Nanobody design against 2-oxoglutarate ferredoxin oxidoreductase subunit delta

A methionine sits beside a leucine and a valine on a helix of the target, the delta subunit of a bacterial 2-oxoglutarate ferredoxin oxidoreductase. This patch, a second helix and the neighboring loops formed the site for a nanobody binder. All structures described here, and all gains and losses, were computed rather than measured.

Target sequence: MAKVSILEKYCKSCGLCIDVCPKKLLEIGDKSNQKGYFTVICKDQDKCTGCALCGMVCPDVAIEVYK

Starting nanobody: QVQLVESGGGLVQAGGSLRLSCAASGFTIRGSVAHWYRQAPGKEREWVAAISPSGDRTHYADSVKGRFTISRDNAKNTVYLQMNSLKPEDTAVYYCNVIEILSYYSAERYWGQGTQVTVSA

Co-folded model of the target and the binder:
């Protein structure tokens, strides 16, 4: 089963990962990290296919994808 | 057959401006994510800027925020980096990086060969 993890301390709320997810599973959440950025969350881990497109595009290296 | 070609680099005085272009051929940048990276002599390559497929989202490294602007023209198949208020520490080879989304679950990452930017004091 695939899993996407957001490393909240590195996320800067840029939203690039949201745009590329083919299942539209990512969104800006309502919790901020220590730097004041609202971090991305995954809405439904069960639908994640493990394609890692979100991790490929993240410039802050805040996303890990496991299969 | 796929190629990214950067242009627009050169020598400029501190406080000056340059506009970099990254022209793509062999694929369309429509629907891609694009980044600019740079590498100064003796340093690791560092990320500079990113732009979403539509152009609606841009993101910048703190060191360039407010001075650099990434943009794209999908009709011309080209990504740009407008660099204003240049400083000697901006001296580096600048690389275009494009992530082409090929299908529902696959992508290819392409790199250009780089263009030199030199900012004199």
């Amino acid at each position: 089963m695939a899993k996407v993890s957001i490393l909240e301390k590195y996320c800067k709320s840029c939203g690039l990962c949201i745009d590329v997810c083919p299942k539209k599973l990512l969104e800006i959440g309502d919790k901020s990290n220590q730097k004041g950025y609202f971090t991305v969350i995954c809405k439904d881990q069960d639908k994640c296919t493990g394609c890692a497109l979100c991790g490929m595009v993240c410039p802050d290296v805040a996303i890990e994808v496991y299969k | 057959q796929v190629q990214l070609v950067e242009s627009g680099g050169g020598l400029v005085q501190a406080g000056g401006s340059l506009r970099l272009s990254c022209a793509a051929s062999g694929f369309t940048i429509r629907g891609s994510v694009a980044h600019w990276y740079r590498q100064a002599p003796g340093k690791e390559r560092e990320w500079v800027a990113a732009i979403s497929p539509s152009g609606d989202r841009t993101h910048y490294a703190d060191s360039v925020k407010g001075r650099f602007t990434i943009s794209r023209d999908n009709a011309k198949n080209t990504v740009y980096l407008q660099m204003n208020s240049l400083k000697p520490e901006d001296t580096a080879v600048y690389y275009c990086n494009v992530i082409e989304i090929l299908s529902y679950y696959s992508a290819e990452r392409y790199w250009g060969q780089g263009t030199q930017v030199t900012v004199s004091a």

At the start, binder I99, I101 and A107 in CDR3 covered target L53, M56 and V57. Binder R109 hydrogen-bonded to the backbone of target M56, and Y105 lay across target P22, K23, T49 and C51. In CDR1, V33 and H35 met target V57. In CDR2, R57 formed a salt bridge with target D19, and H59 hydrogen-bonded to target D60. Framework W47 rested on target P59, and D62 paired with target K12.

Each candidate was made from the baseline, the best design up to that point, and compared with it. Residues belong to the binder unless marked as the target's.

Y105T with A107Y, both in CDR3, lowered predicted affinity. Threonine offers much less surface than the tyrosine that had spanned target P22 and C51, while the new tyrosine needed more room than alanine beside target M56. The candidate could not be placed reliably, so either edit may have been responsible.

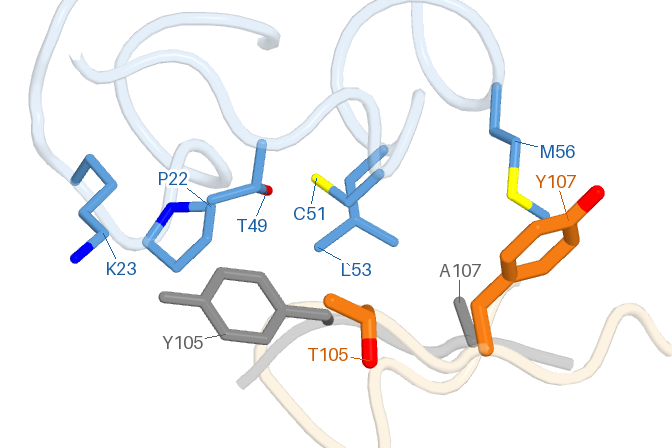
Y105T and A107Y overlaid on the earlier pose, with old side chains gray, new ones orange, and target residues including P22, T49 and M56 blue. Here and below, any dashes link polar atoms that lie close in one sampled model; some don't hold up in repeat predictions, and the text doesn't count them.

The CDR3 pair I99E and Y105N was disfavored by the calculation. It put a charge where isoleucine had packed against target M56 and V57, and it removed the broad tyrosine ring. Lost nonpolar packing was a plausible cause, though the binding geometry was uncertain.

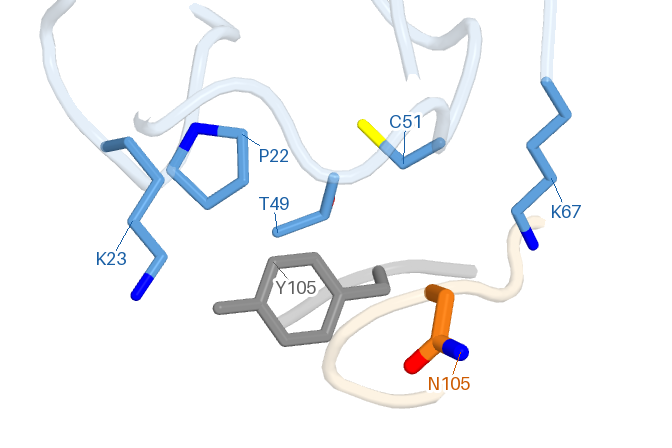
Y105N near target P22, K23, T49 and C51.

H59S in CDR2 with I99N in CDR3 was less likely to bind, by the model. Serine probably could not reach target K12, C14 and D60 as histidine had, and asparagine brought a polar amide to the hydrophobic helix. No dependable pose emerged, and the starting design remained the baseline.

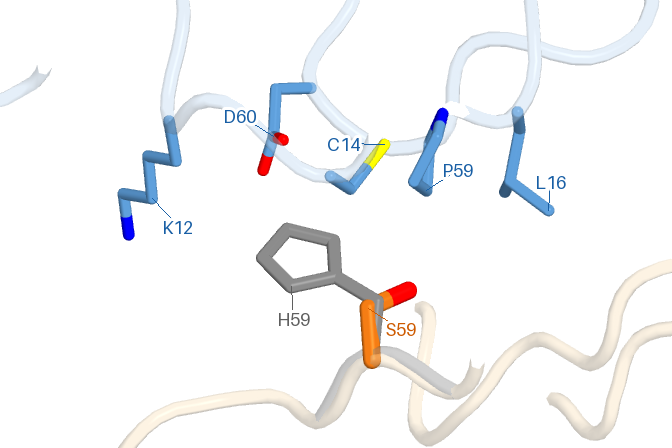
H59S overlaid on the earlier pose, with target K12, C14 and D60.

Y104D and Y105E, adjacent in CDR3, raised predicted affinity. Y104 had only grazed target P22 and L53, whereas D104 packed against that proline. E105 traded the tyrosine's broad packing for a hydrogen bond to target T49, and R57 gained packing on target D19. This edge of the site appeared to suit acidic side chains, although the two edits could not be credited separately. Both entered the baseline.

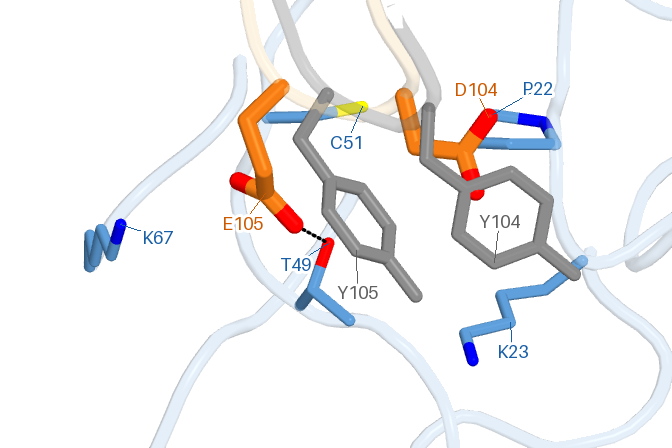
Y104D and Y105E with target P22, K23, T49, C51 and K67.

S52N and R57I in CDR2 were expected to enhance affinity, and both were carried forward. Serine had made little contact, but N52 hydrogen-bonded to target D19. I57 gave up arginine's salt bridge to that aspartate and its hydrogen bond to the backbone of target G15, and it packed on target G15, L16 and D19. The pair may have divided the work, with the amide serving the carboxylate and the isoleucine covering the leucine.

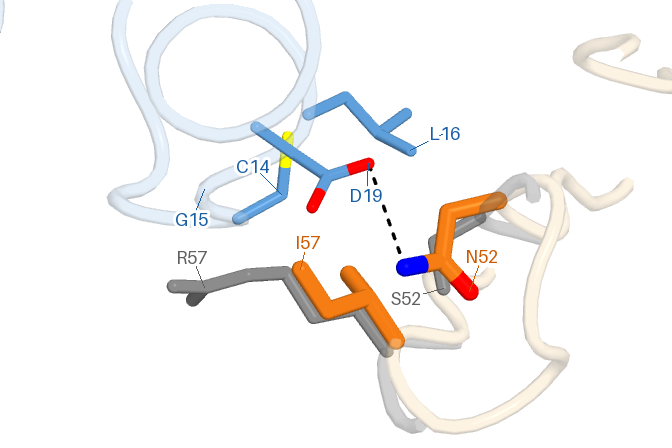
S52N and R57I beside target G15, L16 and D19.

H59N in CDR2, combined with I99M, S103E and S106G in CDR3, was far inferior by the score. The two serines had scarcely met target L53, whereas H59 had bonded to target D60 and I99 had covered target M56 and V57. The edits at 59 and 99 were thus the likelier causes, but no trustworthy structure was available to check this.

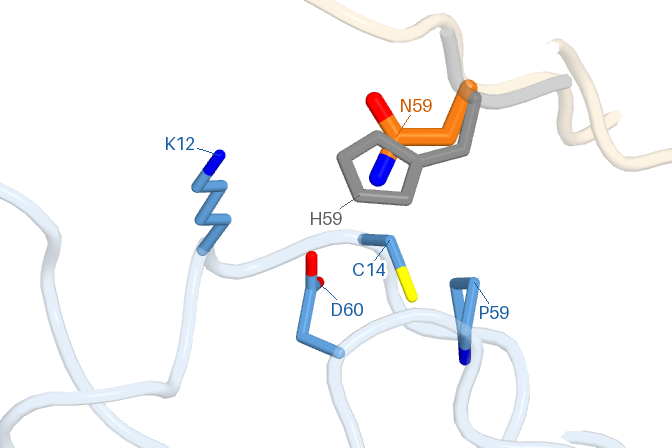
H59N among target K12, C14, P59 and D60.

N52S in CDR2 with A107M in CDR3 gave much lower predicted affinity. The return to serine removed the hydrogen bond to target D19. M107 reached target L53 as well as M56, and E105 gained target C51, but I99 lost its packing on target M56. The longer side chain may have displaced a useful neighbor.

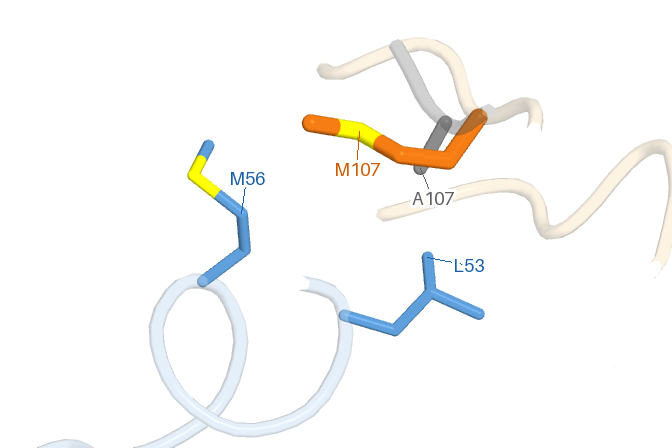
A107M next to target L53 and M56.

E105Y and R109D in CDR3 were expected to reduce affinity. The restored tyrosine lay against target P22 and L53, but the hydrogen bond to target T49 disappeared, as did the packing of D104 on the proline. D109 lost the bond to the backbone of target M56, consistent with a carboxylate being unable to donate a hydrogen bond as arginine does.

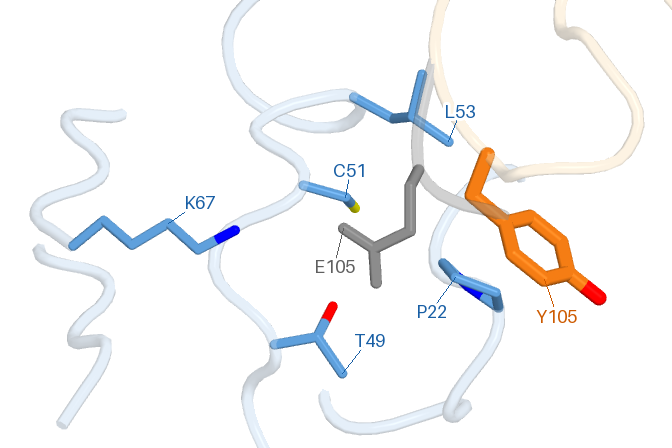
E105Y with target P22, T49, C51 and L53.

A candidate carrying I101Y, S103F, D104E and S106D in CDR3 was strongly disfavored by the calculation. In the baseline, I101 had fitted against target V20 and L53, and D104 against target P22. Two added aromatic rings may have crowded the loop, but the modelled complex was too uncertain to show what happened.

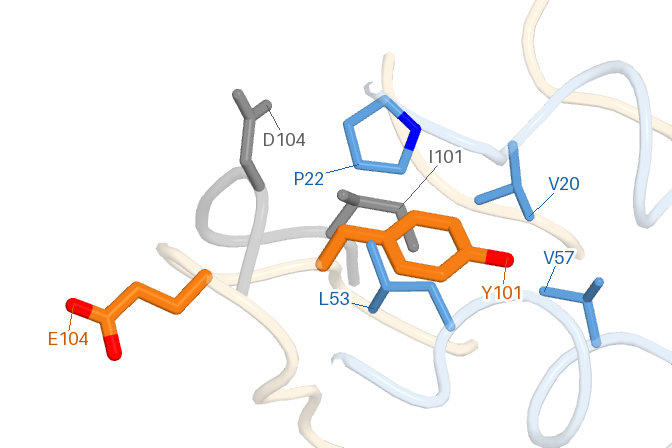
I101Y and D104E overlaid on the earlier pose, near target V20, P22 and L53.

With E105Y and A107F in CDR3, the nanobody was less likely to bind, by the model. Y105 packed on target P22 and L53, F107 covered target L53 and M56, and R109 added packing on that methionine. The extra nonpolar contact apparently did not repay the loss of the hydrogen bond to target T49 and of the contact between D104 and target P22.

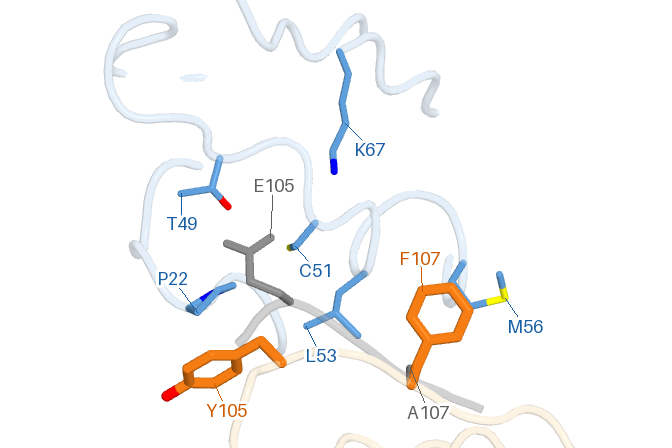
E105Y and A107F facing target P22, T49, L53 and M56.

G31N and H35F in CDR1, together with E100R and S103D in CDR3, were favored by the calculation, and all four joined the baseline. H35 had hydrogen-bonded to the backbone of target V57 and touched target P59, whereas F35 packed on the valine, a natural partner for a nonpolar ring. Positions 31 and 100 had no lasting target contact before or after, and 103 only brushed target L53. F35 was the visible change at the interface, but its share of the gain was not isolated.

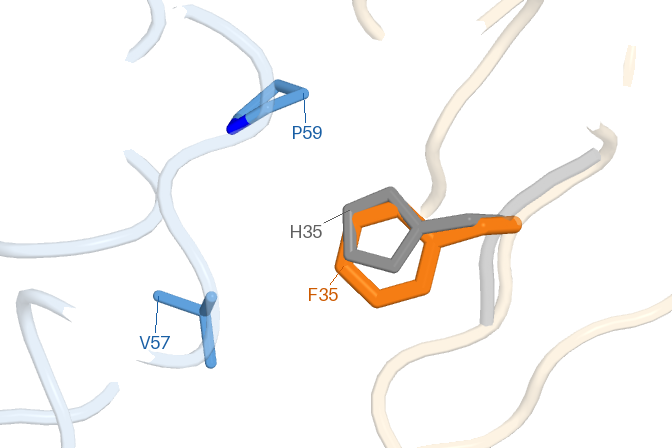
H35F beside target V57 and P59.

F35H in CDR1, I57R in CDR2, and D103T and D104E in CDR3 sharply lowered predicted affinity. H35 recovered its bond to the backbone of target V57, and R57 its salt bridge with target D19. E104 still met target P22, and E105 gained packing on target T49 and C51, while H59 lost target P59. These contacts did not explain so large a drop.

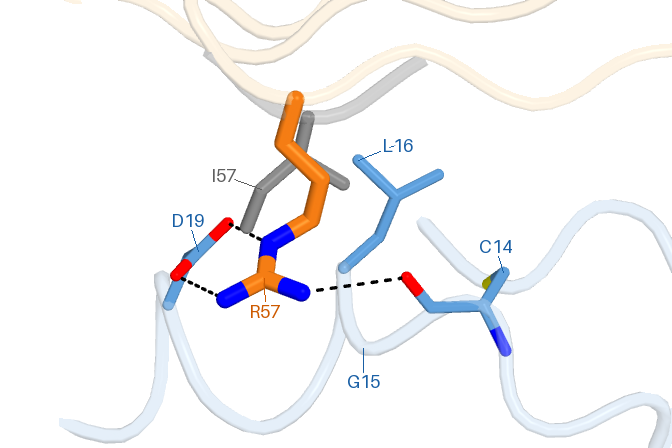
I57R alongside target G15, L16 and D19.

D104Y with A107L in CDR3 was much less likely to bind, by the model. Both edits enlarged small residues that already touched the site, at target P22 and M56 respectively. Crowding was a reasonable guess, since the candidate had no well-defined placement to inspect.

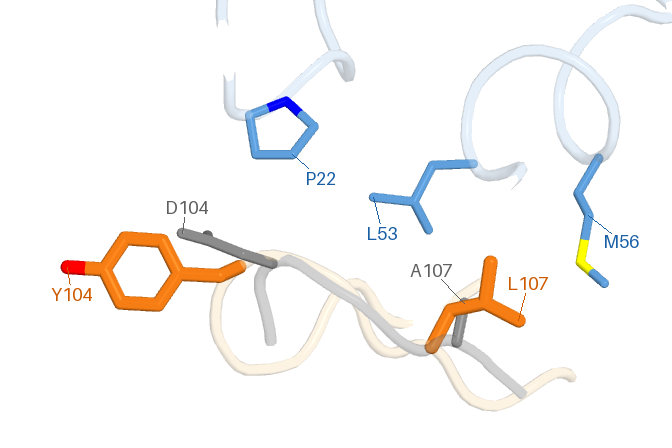
D104Y and A107L with target P22, L53 and M56.

F35V in CDR1, N52Y in CDR2, and E105W and A107V in CDR3 made a candidate far inferior by the score. Bulky aromatics replaced the hydrogen-bonding partners of target D19 and T49, the ring on target V57 was removed, and a branched side chain replaced the alanine at target M56. Any of these could have mattered, and the new contacts could not be assigned.

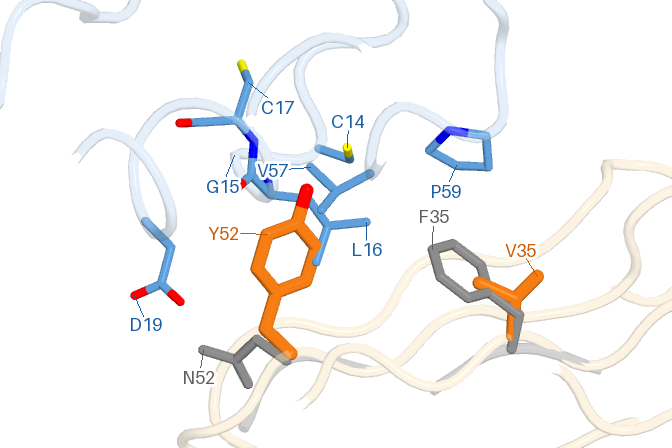
F35V and N52Y overlaid on the earlier pose, with target L16, D19, V57 and P59.

F35R in CDR1 with N52H in CDR2 was expected to reduce affinity greatly. Arginine brought a charge to the position facing nonpolar target V57, and histidine may not have matched the geometry of asparagine's bond to target D19. Both explanations rested on chemistry alone, as the pose was unresolved.

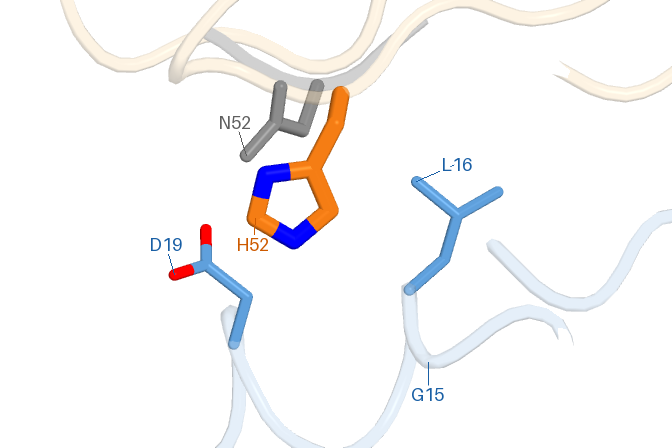
N52H near target G15, L16 and D19.

N52G in CDR2 with R109K in CDR3 was disfavored by the calculation. Glycine had no side chain to bond with target D19. Lysine kept the positive charge but lost the bond to the backbone of target M56, suggesting that charge alone was insufficient there. I101 gained target L53 and E105 took over target P22 from D104, without making up the difference.

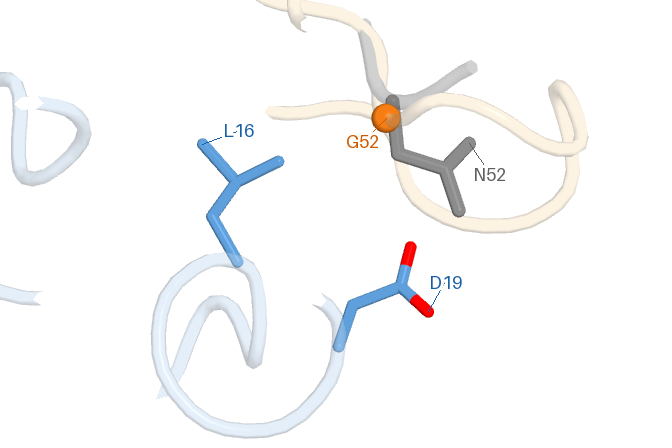
N52G opposite target L16 and D19.

H59R in CDR2, with D104N, S106D and A107T in CDR3, gave far lower predicted affinity. H59 had nestled among target K12, C14 and P59 while bonding to target D60. A long, positive arginine may have fitted poorly there, but the residues facing target P22 and M56 changed too, and no reliable complex was obtained.

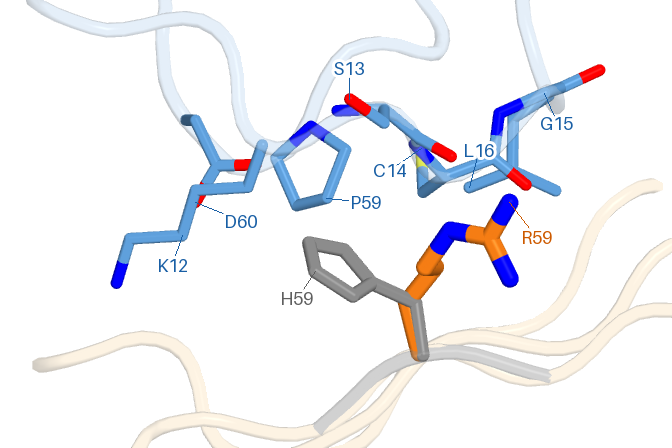
H59R overlaid on the earlier pose, among target K12, C14, P59 and D60.

I51T and H59V in CDR2, plus D104E and A107G in CDR3, were strongly disfavored by the calculation. V59 packed on target C14 and L16 but lacked histidine's contacts with target K12, P59 and D60. E104 and G107 only skimmed target P22 and M56, respectively, and position 51 stayed marginal. E105 added packing on target T49 and C51, which seemed too little to offset the losses.

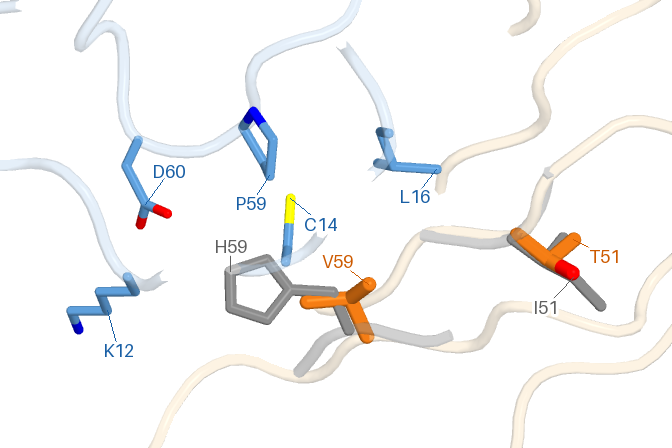
I51T and H59V with target K12, C14, L16 and D60.

P53K and H59V in CDR2, with I99Y and D104I in CDR3, left the nanobody much less likely to bind, by the model. P53 had hardly reached target D19, though it may have shaped its loop. The other edits replaced the partners of target D60, M56, V57 and P22. With no credible pose, their effects could not be separated, and the baseline stood.

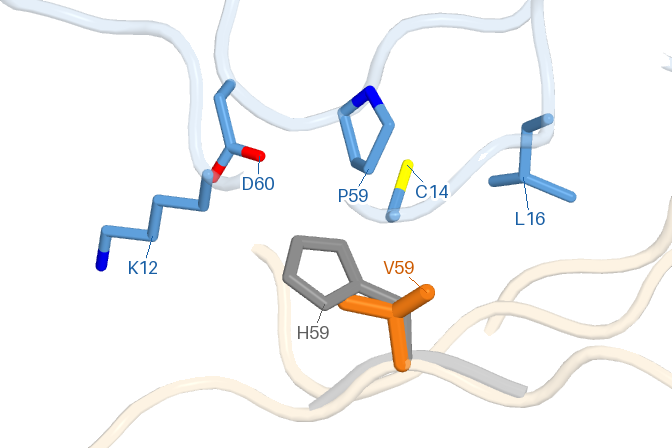
H59V overlaid on the earlier pose, near target K12, C14, P59 and D60.

The best design overall carried G31N, H35F, S52N, R57I, E100R, S103D, Y104D and Y105E. Its predicted affinity was much higher than that of the starting nanobody, and its interface was modelled with moderate confidence.

Final nanobody: QVQLVESGGGLVQAGGSLRLSCAASGFTIRNSVAFWYRQAPGKEREWVAAINPSGDITHYADSVKGRFTISRDNAKNTVYLQMNSLKPEDTAVYYCNVIRILDDESAERYWGQGTQVTVSA

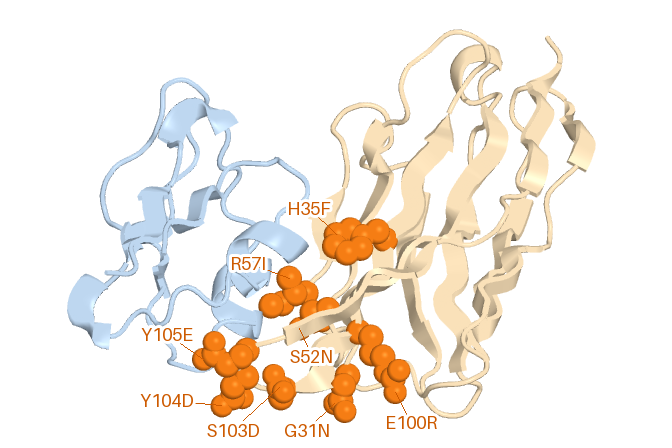
The whole final complex, with the target pale blue, the binder pale orange, and side chains that differ from the start as orange spheres.

Taken together, the predictions favored a closely fitted nonpolar center. Binder V33, F35, I99 and A107 covered target M56 and V57, and I101 rested on target V20. Around them, the favored design had specific polar partners: an amide at 52 for target D19, histidine at 59 for target D60, a carboxylate at 105 for target T49, and arginine at 109 for the backbone of target M56. It also had an aliphatic residue at 57 against target L16 and a short aspartate at 104 against target P22. V33 and the framework contacts of W47 and D62 with target P59 and K12 were retained but never tested by an edit.

The predictions disfavored every candidate that replaced H59 or I99, made A107 larger or smaller, or gave up N52 or D104 once present. They also argued against trading the surrounding hydrogen bonds for bulky aromatics, or assuming that an added contact or salt bridge must help. Because edits always came in groups, these preferences are firmer for the combinations than for any single residue.